The target is a Peptidase S24-like protein from Nonomuraea.

Target sequence: MRVRVEGDSMRPGLMPGDWLLVRRGATVHPGDLVVARLPGDPGRLIVKRAQWHGRDGWWLESDNQRASGRRDSWDFGPVSDIVGRVVLRYWPLMRRRQEP

Starting nanobody, numbered sequentially rather than by an antibody scheme: QGQLVESGGGLVQPGGSLRLSCADAGSNFASHNMGWYRQAPGKERELVARIYNWGVTRYADFVKGRFTISRDNAKSTLYLQMNSLKPEDTAMYYCAKDVYYSGLLYYTYWGQGTRVTVSA

Backbone model:
Amino acid sequence: MRVRVEGDSMRPGLMPGDWLLVRRGATVHPGDLVVARLPGDPGRLIVKRAQWHGRDGWWLESDNQRASGRRDSWDFGPVSDIVGRVVLRYWPLMRRRQEP
Amino acid sequence: QGQLVESGGGLVQPGGSLRLSCADAGSNFASHNMGWYRQAPGKERELVARIYNWGVTRYADFVKGRFTISRDNAKSTLYLQMNSLKPEDTAMYYCAKDVYYSGLLYYTYWGQGTRVTVSA
Repeated sequence: MRVRVEGDSMRPGLMPGDWLLVRRGATVHPGDLVVARLPGDPGRLIVKRAQWHGRDGWWLESDNQRASGRRDSWDFGPVSDIVGRVVLRYWPLMRRRQEP
Repeated sequence: QGQLVESGGGLVQPGGSLRLSCADAGSNFASHNMGWYRQAPGKERELVARIYNWGVTRYADFVKGRFTISRDNAKSTLYLQMNSLKPEDTAMYYCAKDVYYSGLLYYTYWGQGTRVTVSA
């Protein structure tokens, strides 16, 4: 499964326009990047970091908590239905180093 | 990525206050996301509060304004100010630090914990 990153919620590690390879149904561990369905809008996919697993599912966080339009488990609670785990950012292959 | 050492736990009466500290010997303290978690006997570990780069803070719903997470970058120390403590706040409290080494992967490092007991 291939997914394109939109928005700034996963900066600085993932940038808008990045292409990700996603393994559907893969085992998820704390710290993994995952694809989930947006609660309340299950046709929409989101990319988040799986922080910990509790009784009610995974706590998902945006890496960039300052991003406009950011939505994660702070907004919708834990998520039990993970679509898959991000295994590779395959495009672009090289990223220019950013200056502070 | 260095050792996290919590302190400031203890026995306190309901309605009392405590300030927990978490000293971090690692580098780039200010750039890491950190948090406080707790675990009561027989329960799963649960999130209490998170602090992110750029100073954004978030709290679990049960906190209800009673706790404040903060950090002092000059001292490489994370804090949790706990006010209006209740018996249900009795738990082992853990500091956690997320260390990024790529946009895909990072590790969470945990402290050993400090005990908080709230009883009449």

All structures and binding effects here are computed, and would need experiments to confirm them.

Problem: The binder's Trp54, in CDR2, rests against the target's Arg66. Is there any binding penalty from changing Trp54 to Asn?

Solution: None is predicted, and no bonus either. Asn54 still touches Arg66 and hydrogen bonds to it through its own backbone, so the large ring seems dispensable. The starting design remains the parent sequence, the best so far, on which each variant is built.

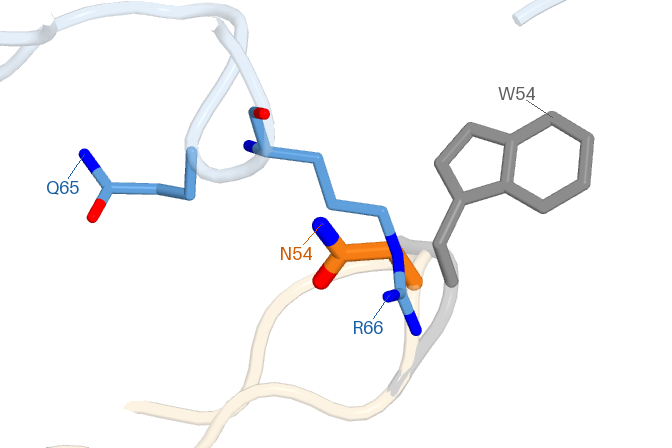
Trp54 to Asn, with the old side chain gray, the new one orange, and target residues Gln65 and Arg66 blue. The close-ups each come from a single predicted structure, whose polar contacts are dashed; the discussion ignores those that don't recur across predictions.

Problem: The binder's Tyr52, in CDR2, hydrogen bonds to target Glu61 and Trp74 and lies against Glu61 and Gln65. Can we order Tyr52 to Thr without worrying about losing binding?

Solution: No, predicted binding drops sharply, so Tyr52 stays. The variant cannot be placed reliably on the target. Threonine also has a hydroxyl, but is probably too short to reach the same partners.

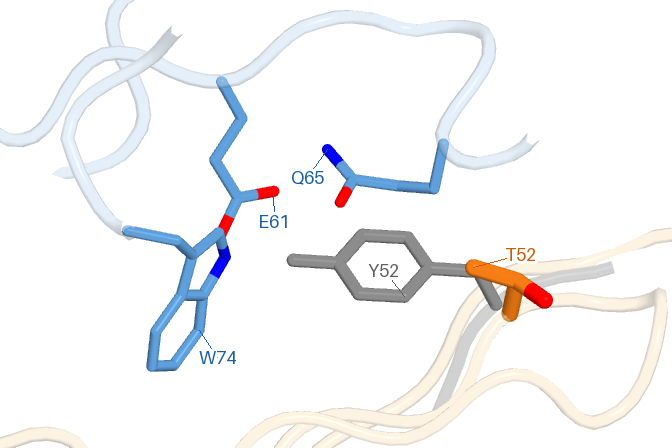
Tyr52 to Thr, overlaid on the parent's pose beside target Glu61, Gln65 and Trp74.

Problem: In the binder's CDR3, Tyr100 touches target Asp63 and hydrogen bonds to it. Is Tyr100 to Phe an upgrade over the parent sequence?

Solution: No, it is predicted to be a sideways move, and is not kept. The ring still meets Asp63 without the hydrogen bond, suggesting that the hydroxyl adds little.

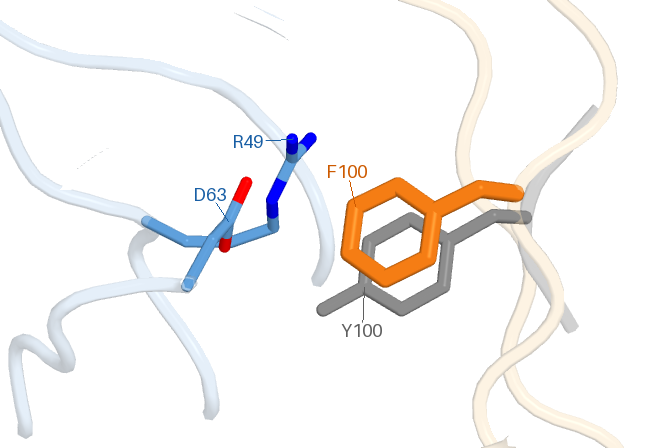
Tyr100 to Phe, with target Arg49 and Asp63.

Problem: The binder's Arg58, in CDR2, lies against target Trp74 and hydrogen bonds to Gln65, but sits near the target's similarly charged Arg70. Does Arg58 to Glu bring about stronger binding?

Solution: No, modelled binding weakens greatly, and Arg58 stays. No dependable complex emerges. Reversing the charge looks attractive beside Arg70, but the shorter, acidic glutamate may sacrifice the contact with Trp74 and be repelled by the target's Glu61 and Asp72.

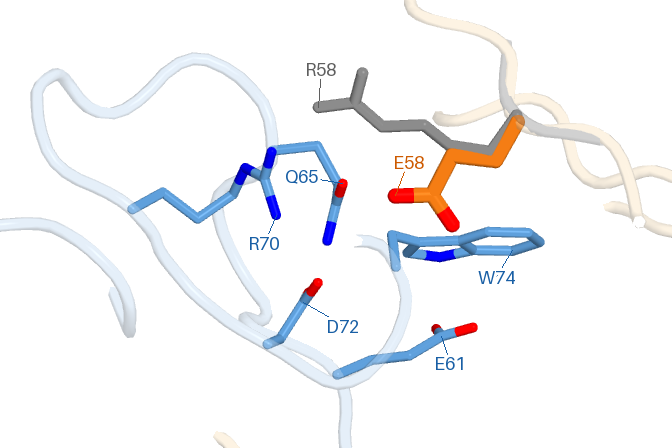
Arg58 to Glu, overlaid on the parent's pose among target Glu61, Gln65, Arg70, Asp72 and Trp74.

Problem: The binder's Leu104, in CDR3, nestles against target Leu33 and Leu88 while its backbone hydrogen bonds to Arg49. Does Leu104 to Tyr undermine what the parent sequence does well?

Solution: No, it keeps pace in the prediction, though it is not adopted. Tyr104 retains the Arg49 bond, touches target Gly13, Leu14, Leu33 and Arg89, and hydrogen bonds to the Arg89 backbone. These gains may only offset the lost contact with Leu88.

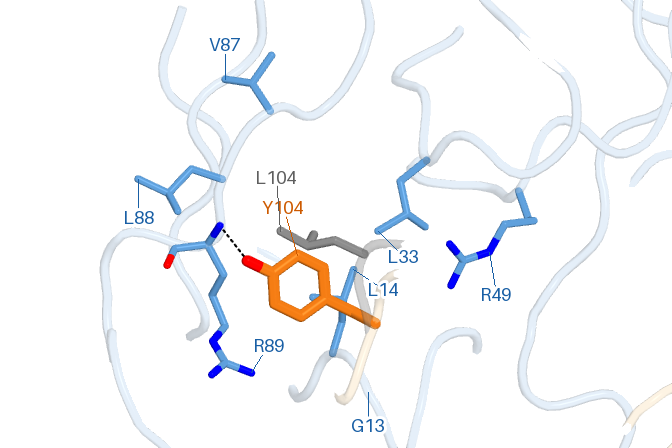
Leu104 to Tyr, with target residues including Leu33, Arg49, Leu88 and Arg89.

Problem: The binder's Val56, in CDR2, touches target Gln65, and its Leu104 meets Leu33, Leu88 and Arg49. Any binding penalty from combining Val56 to Glu with Leu104 to Tyr?

Solution: Yes, a penalty is predicted, and the pair is dropped. How this variant sits on the target is uncertain. Since Tyr104 alone is neutral, suspicion falls on putting a charge in place of the small, nonpolar valine.

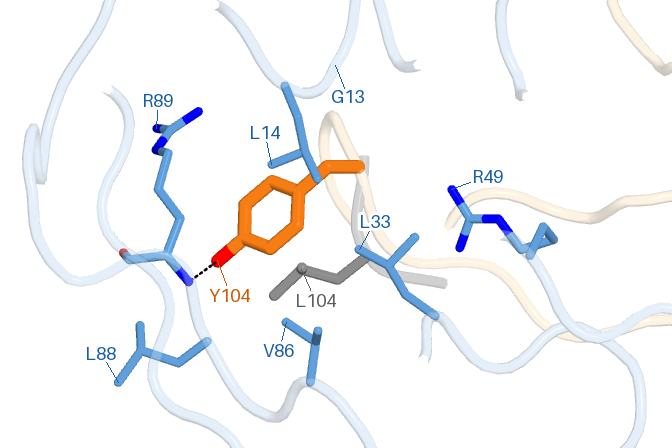
Leu104 to Tyr in this pair, near target Leu33, Arg49, Val86, Leu88 and Arg89.

Problem: Return to the binder's Arg58, which contacts target Gln65 and Trp74. Can we order Arg58 to Lys without fear of losing binding?

Solution: Yes, binding is expected to hold steady, leaving the parent sequence as it is. Lys58 loses the Gln65 hydrogen bond but still lies against Trp74. A long, positive side chain against that ring may be what counts.

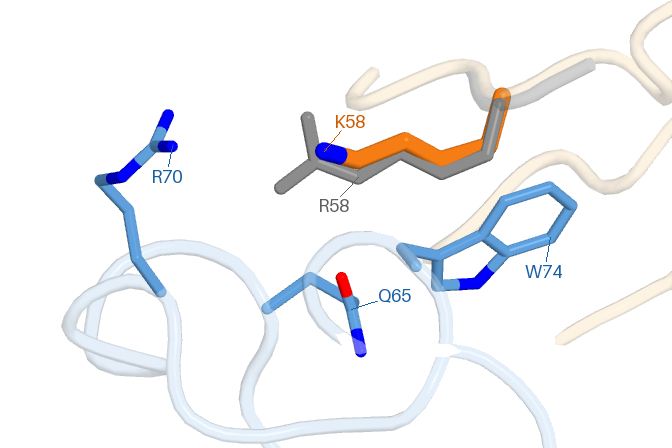
Arg58 to Lys, with target Gln65, Arg70 and Trp74.

Problem: The binder's Leu105, in CDR3, only grazes target Asp32 and Arg49. Is Leu105 to Ser an upgrade?

Solution: Yes, it is a predicted upgrade, and this variant becomes the parent sequence. Ser105 hydrogen bonds to Asp32, and a small hydroxyl plausibly suits these charged neighbours better than a greasy side chain. Elsewhere, binder Arg50 gains a hydrogen bond to target Gln51, binder Arg58 gains one to the Gln65 backbone, and binder Val56 reaches Arg66.

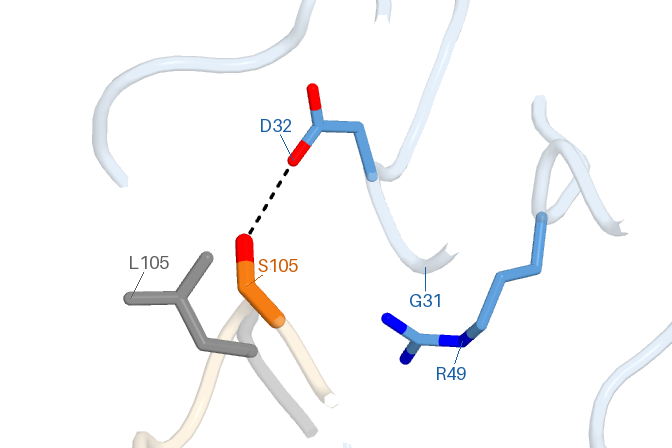
Leu105 to Ser, with target Gly31, Asp32 and Arg49.

Problem: The binder's Arg50, in CDR2, forms a salt bridge with target Glu61, bonds to Gln51 and leans on Trp74, while its Ser105 bonds to Asp32. Does Arg50 to His with Ser105 to Arg produce stronger binding?

Solution: No, computed binding is much weaker, and neither change is kept. The variant has no trustworthy placement. Histidine, shorter and mostly neutral, probably loses the salt bridge, and Arg105 may crowd target Arg49, but the two effects cannot be separated.

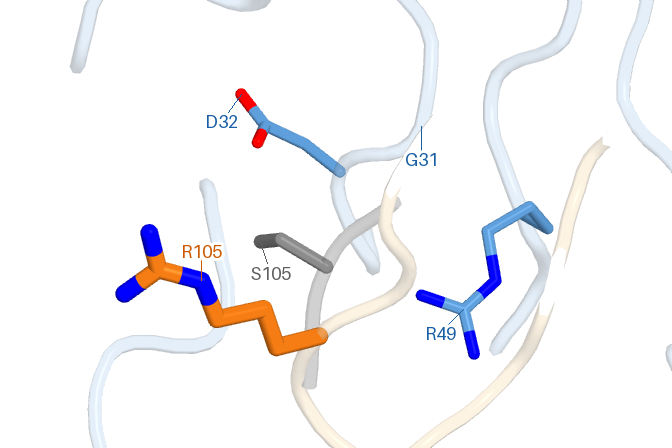
Ser105 to Arg, with target Gly31, Asp32 and Arg49.

Problem: The binder's Val56 now touches target Gln65 and Arg66, and its Leu104 meets Leu33, Val87, Leu88 and Arg49. Does Val56 to His with Leu104 to Tyr undermine the parent sequence?

Solution: Yes, the prediction is far poorer, and the pair is set aside. No clear binding arrangement emerges. Tyr104 was harmless alone in the earlier parent, so this second loss on replacing Val56 suggests that position 56 prefers something compact and nonpolar.

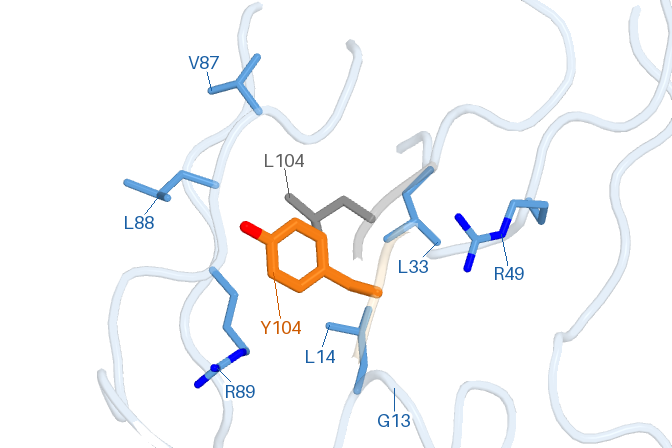
Leu104 to Tyr in this pair, near target Leu33, Arg49, Val87, Leu88 and Arg89.

Problem: The binder's Arg58 now bonds to both the side chain and backbone of target Gln65, while resting on Trp74. Is there a binding cost to changing Arg58 to Gly?

Solution: Yes, a large one is predicted, so Arg58 remains. Gly58 scarcely reaches target Arg70 and Trp74, and a new bond from the backbone of binder Thr57 to Arg70 does not compensate. Losing the long side chain apparently outweighs any relief of charge repulsion.

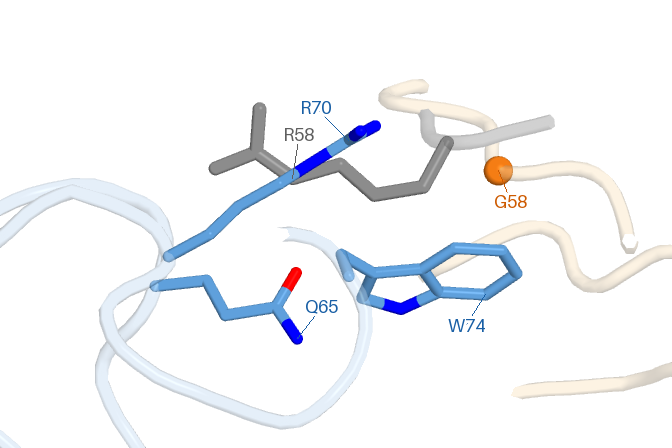
Arg58 to Gly, with target Gln65, Arg70 and Trp74.

Problem: The binder's Tyr59, in CDR2, just brushes target Trp74, and its Ser105 bonds to Asp32. Can we safely order Tyr59 to Asn together with Ser105 to Asp?

Solution: No, binding is expected to drop, and the parent sequence stands. Asn59 still only brushes Trp74, while Asp105 has no stable partner and binder Val56 loses its contacts. Repulsion from Asp32 is a plausible cause, although this pair does not isolate it.

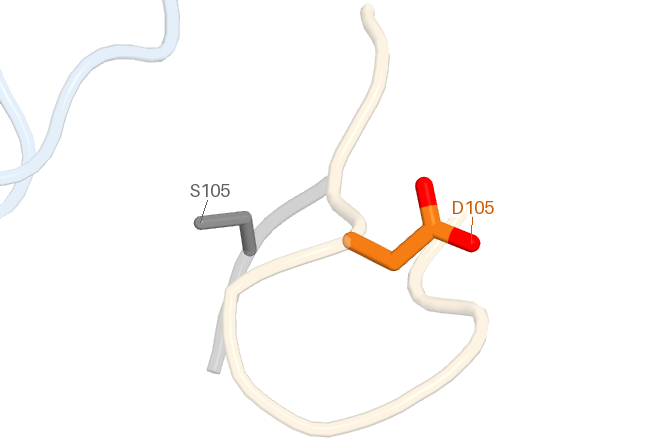
Ser105 to Asp, with the parent overlaid on the new pose and no target residue close enough to draw.

Problem: The binder's Arg58 contacts target Gln65 and Trp74, and its Asp98, in CDR3, hydrogen bonds to Gln51. Is Arg58 to Pro with Asp98 to Tyr an upgrade?

Solution: No, it is a steep predicted downgrade, and both changes are discarded. The new contacts cannot be read with confidence. Proline lacks arginine's reach and may distort the backbone, while tyrosine may be too bulky near Gln51. Either could be responsible.

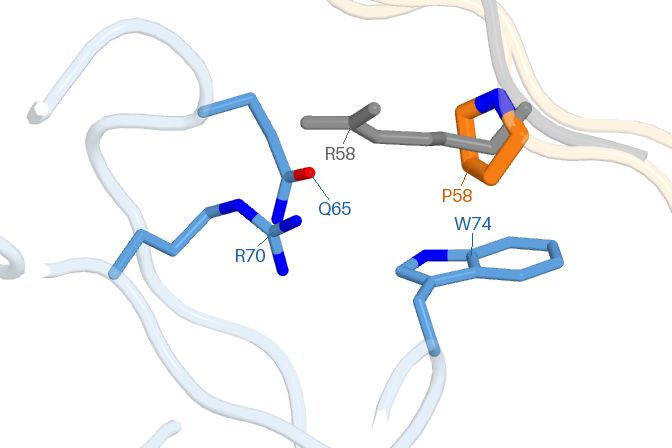
Arg58 to Pro, overlaid on the parent's pose beside target Gln65, Arg70 and Trp74.

Problem: The binder's Trp54 still rests against target Arg66. Does Trp54 to Ser bring about stronger binding than that of the parent sequence?

Solution: Yes, stronger binding is predicted, and Ser54 joins Ser105 in the parent sequence. Ser54 touches Arg66 and hydrogen bonds to it through its own backbone. Asn54 made the same contacts in the earlier parent without a gain, so they do not explain the improvement.

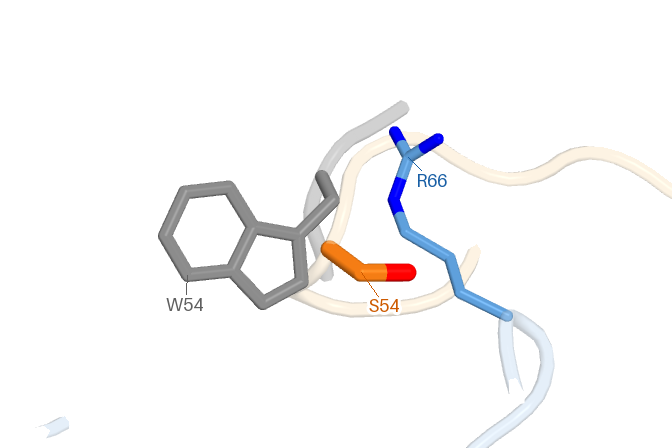
Trp54 to Ser, with target Arg66.

Problem: The binder's Ser105 keeps its hydrogen bond to target Asp32. Does Ser105 to Asp, on its own, undermine what the parent sequence does well?

Solution: Yes, it severely undermines modelled binding, and Ser105 stays. Asp105 makes no lasting contact, and the binder's framework residues Glu44 and Leu47 lose hold of target Arg55 and Trp59, respectively. Replacing a hydrogen bond donor with a like charge probably pushes the loop away from Asp32.

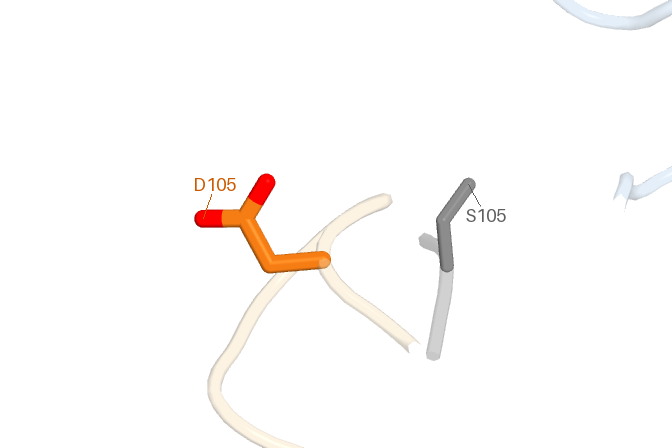
Ser105 to Asp alone, with the parent overlaid on the new pose and no target residue near enough to show.

Problem: In the binder's CDR3, Gly103 has no consistent partner, while Leu104 lies against target Leu33, Val87 and Leu88 and bonds through its backbone to Arg49. Any binding penalty from Gly103 to Ile with Leu104 to Tyr?

Solution: None; a bonus is predicted, and both changes are kept. Both residues hydrogen bond to Arg49 through their backbones. Tyr104 covers target Val86, Val87 and Leu88, pairs backbone to backbone with Leu33, and bonds to the Arg89 backbone. Replacing the flexible glycine may steady the loop and seat the ring, but Ile103 is untested alone, so the credit belongs to the pair.

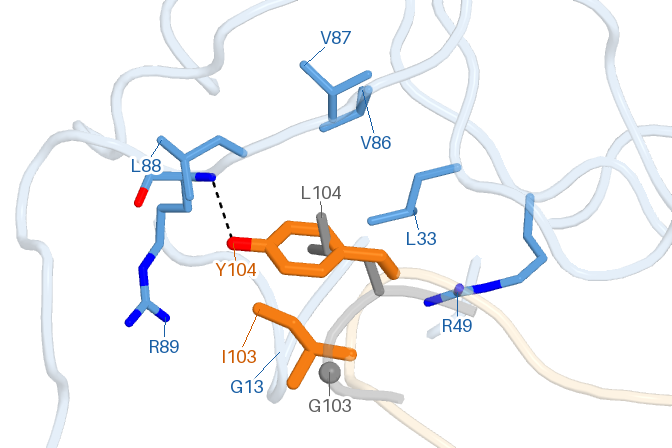
Gly103 to Ile and Leu104 to Tyr, near target Leu33, Arg49 and Val86 through Arg89.

Problem: The binder's Arg50 forms a salt bridge with target Glu61 and touches Gln51 and Trp74, while its Tyr52 bonds to Glu61 and Trp74 and touches Gln65. Can we order Arg50 to Ala with Tyr52 to Asn without worrying about binding?

Solution: No, predicted binding falls steeply, and neither change is adopted. No convincing complex forms in the model. Both shorter side chains probably fail to reach Glu61 and Trp74, though their shares of the loss are unknown.

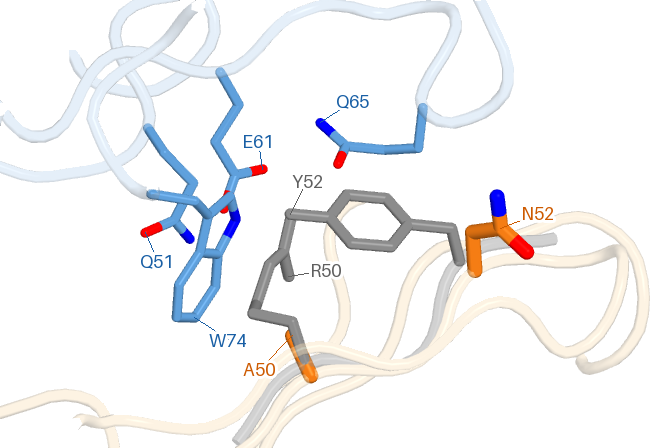
Arg50 to Ala and Tyr52 to Asn, overlaid on the parent's pose beside target Gln51, Glu61, Gln65 and Trp74.

The best design overall carries Trp54 to Ser, Gly103 to Ile, Leu104 to Tyr and Leu105 to Ser, and is predicted to bind far better than the start.

Its sequence: QGQLVESGGGLVQPGGSLRLSCADAGSNFASHNMGWYRQAPGKERELVARIYNSGVTRYADFVKGRFTISRDNAKSTLYLQMNSLKPEDTAMYYCAKDVYYSIYSYYTYWGQGTRVTVSA

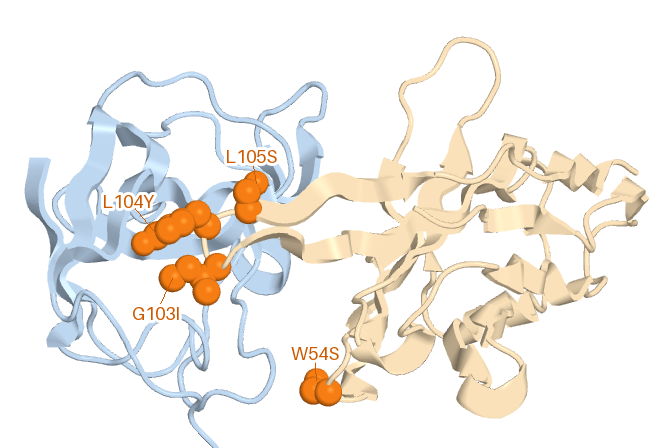
The final complex, with the target pale blue, the binder pale orange and the side chains that differ from the start as orange spheres.

What does this target want from a binder? In CDR2, the predictions favor Arg50 and Tyr52 gripping target Glu61 and Trp74, with a long, positive side chain, arginine or lysine, at position 58 against the same ring. They favor serine at binder position 54 and, on the evidence of paired changes, a compact valine at 56. The framework's Tyr37, Glu44 and Leu47 also meet the target, though no variant tests them.

In CDR3, the predictions favor Ile103 and Tyr104 together, with backbone bonds to target Arg49 and a ring over the hydrophobic stretch from Val86 to Leu88. Binder position 105 does best with serine, a small hydrogen bond donor facing target Asp32, while position 100 accepts tyrosine or phenylalanine. The predictions argue against aspartate at 105, glutamate or glycine at 58, and shortening Tyr52, whether alone or together with Arg50.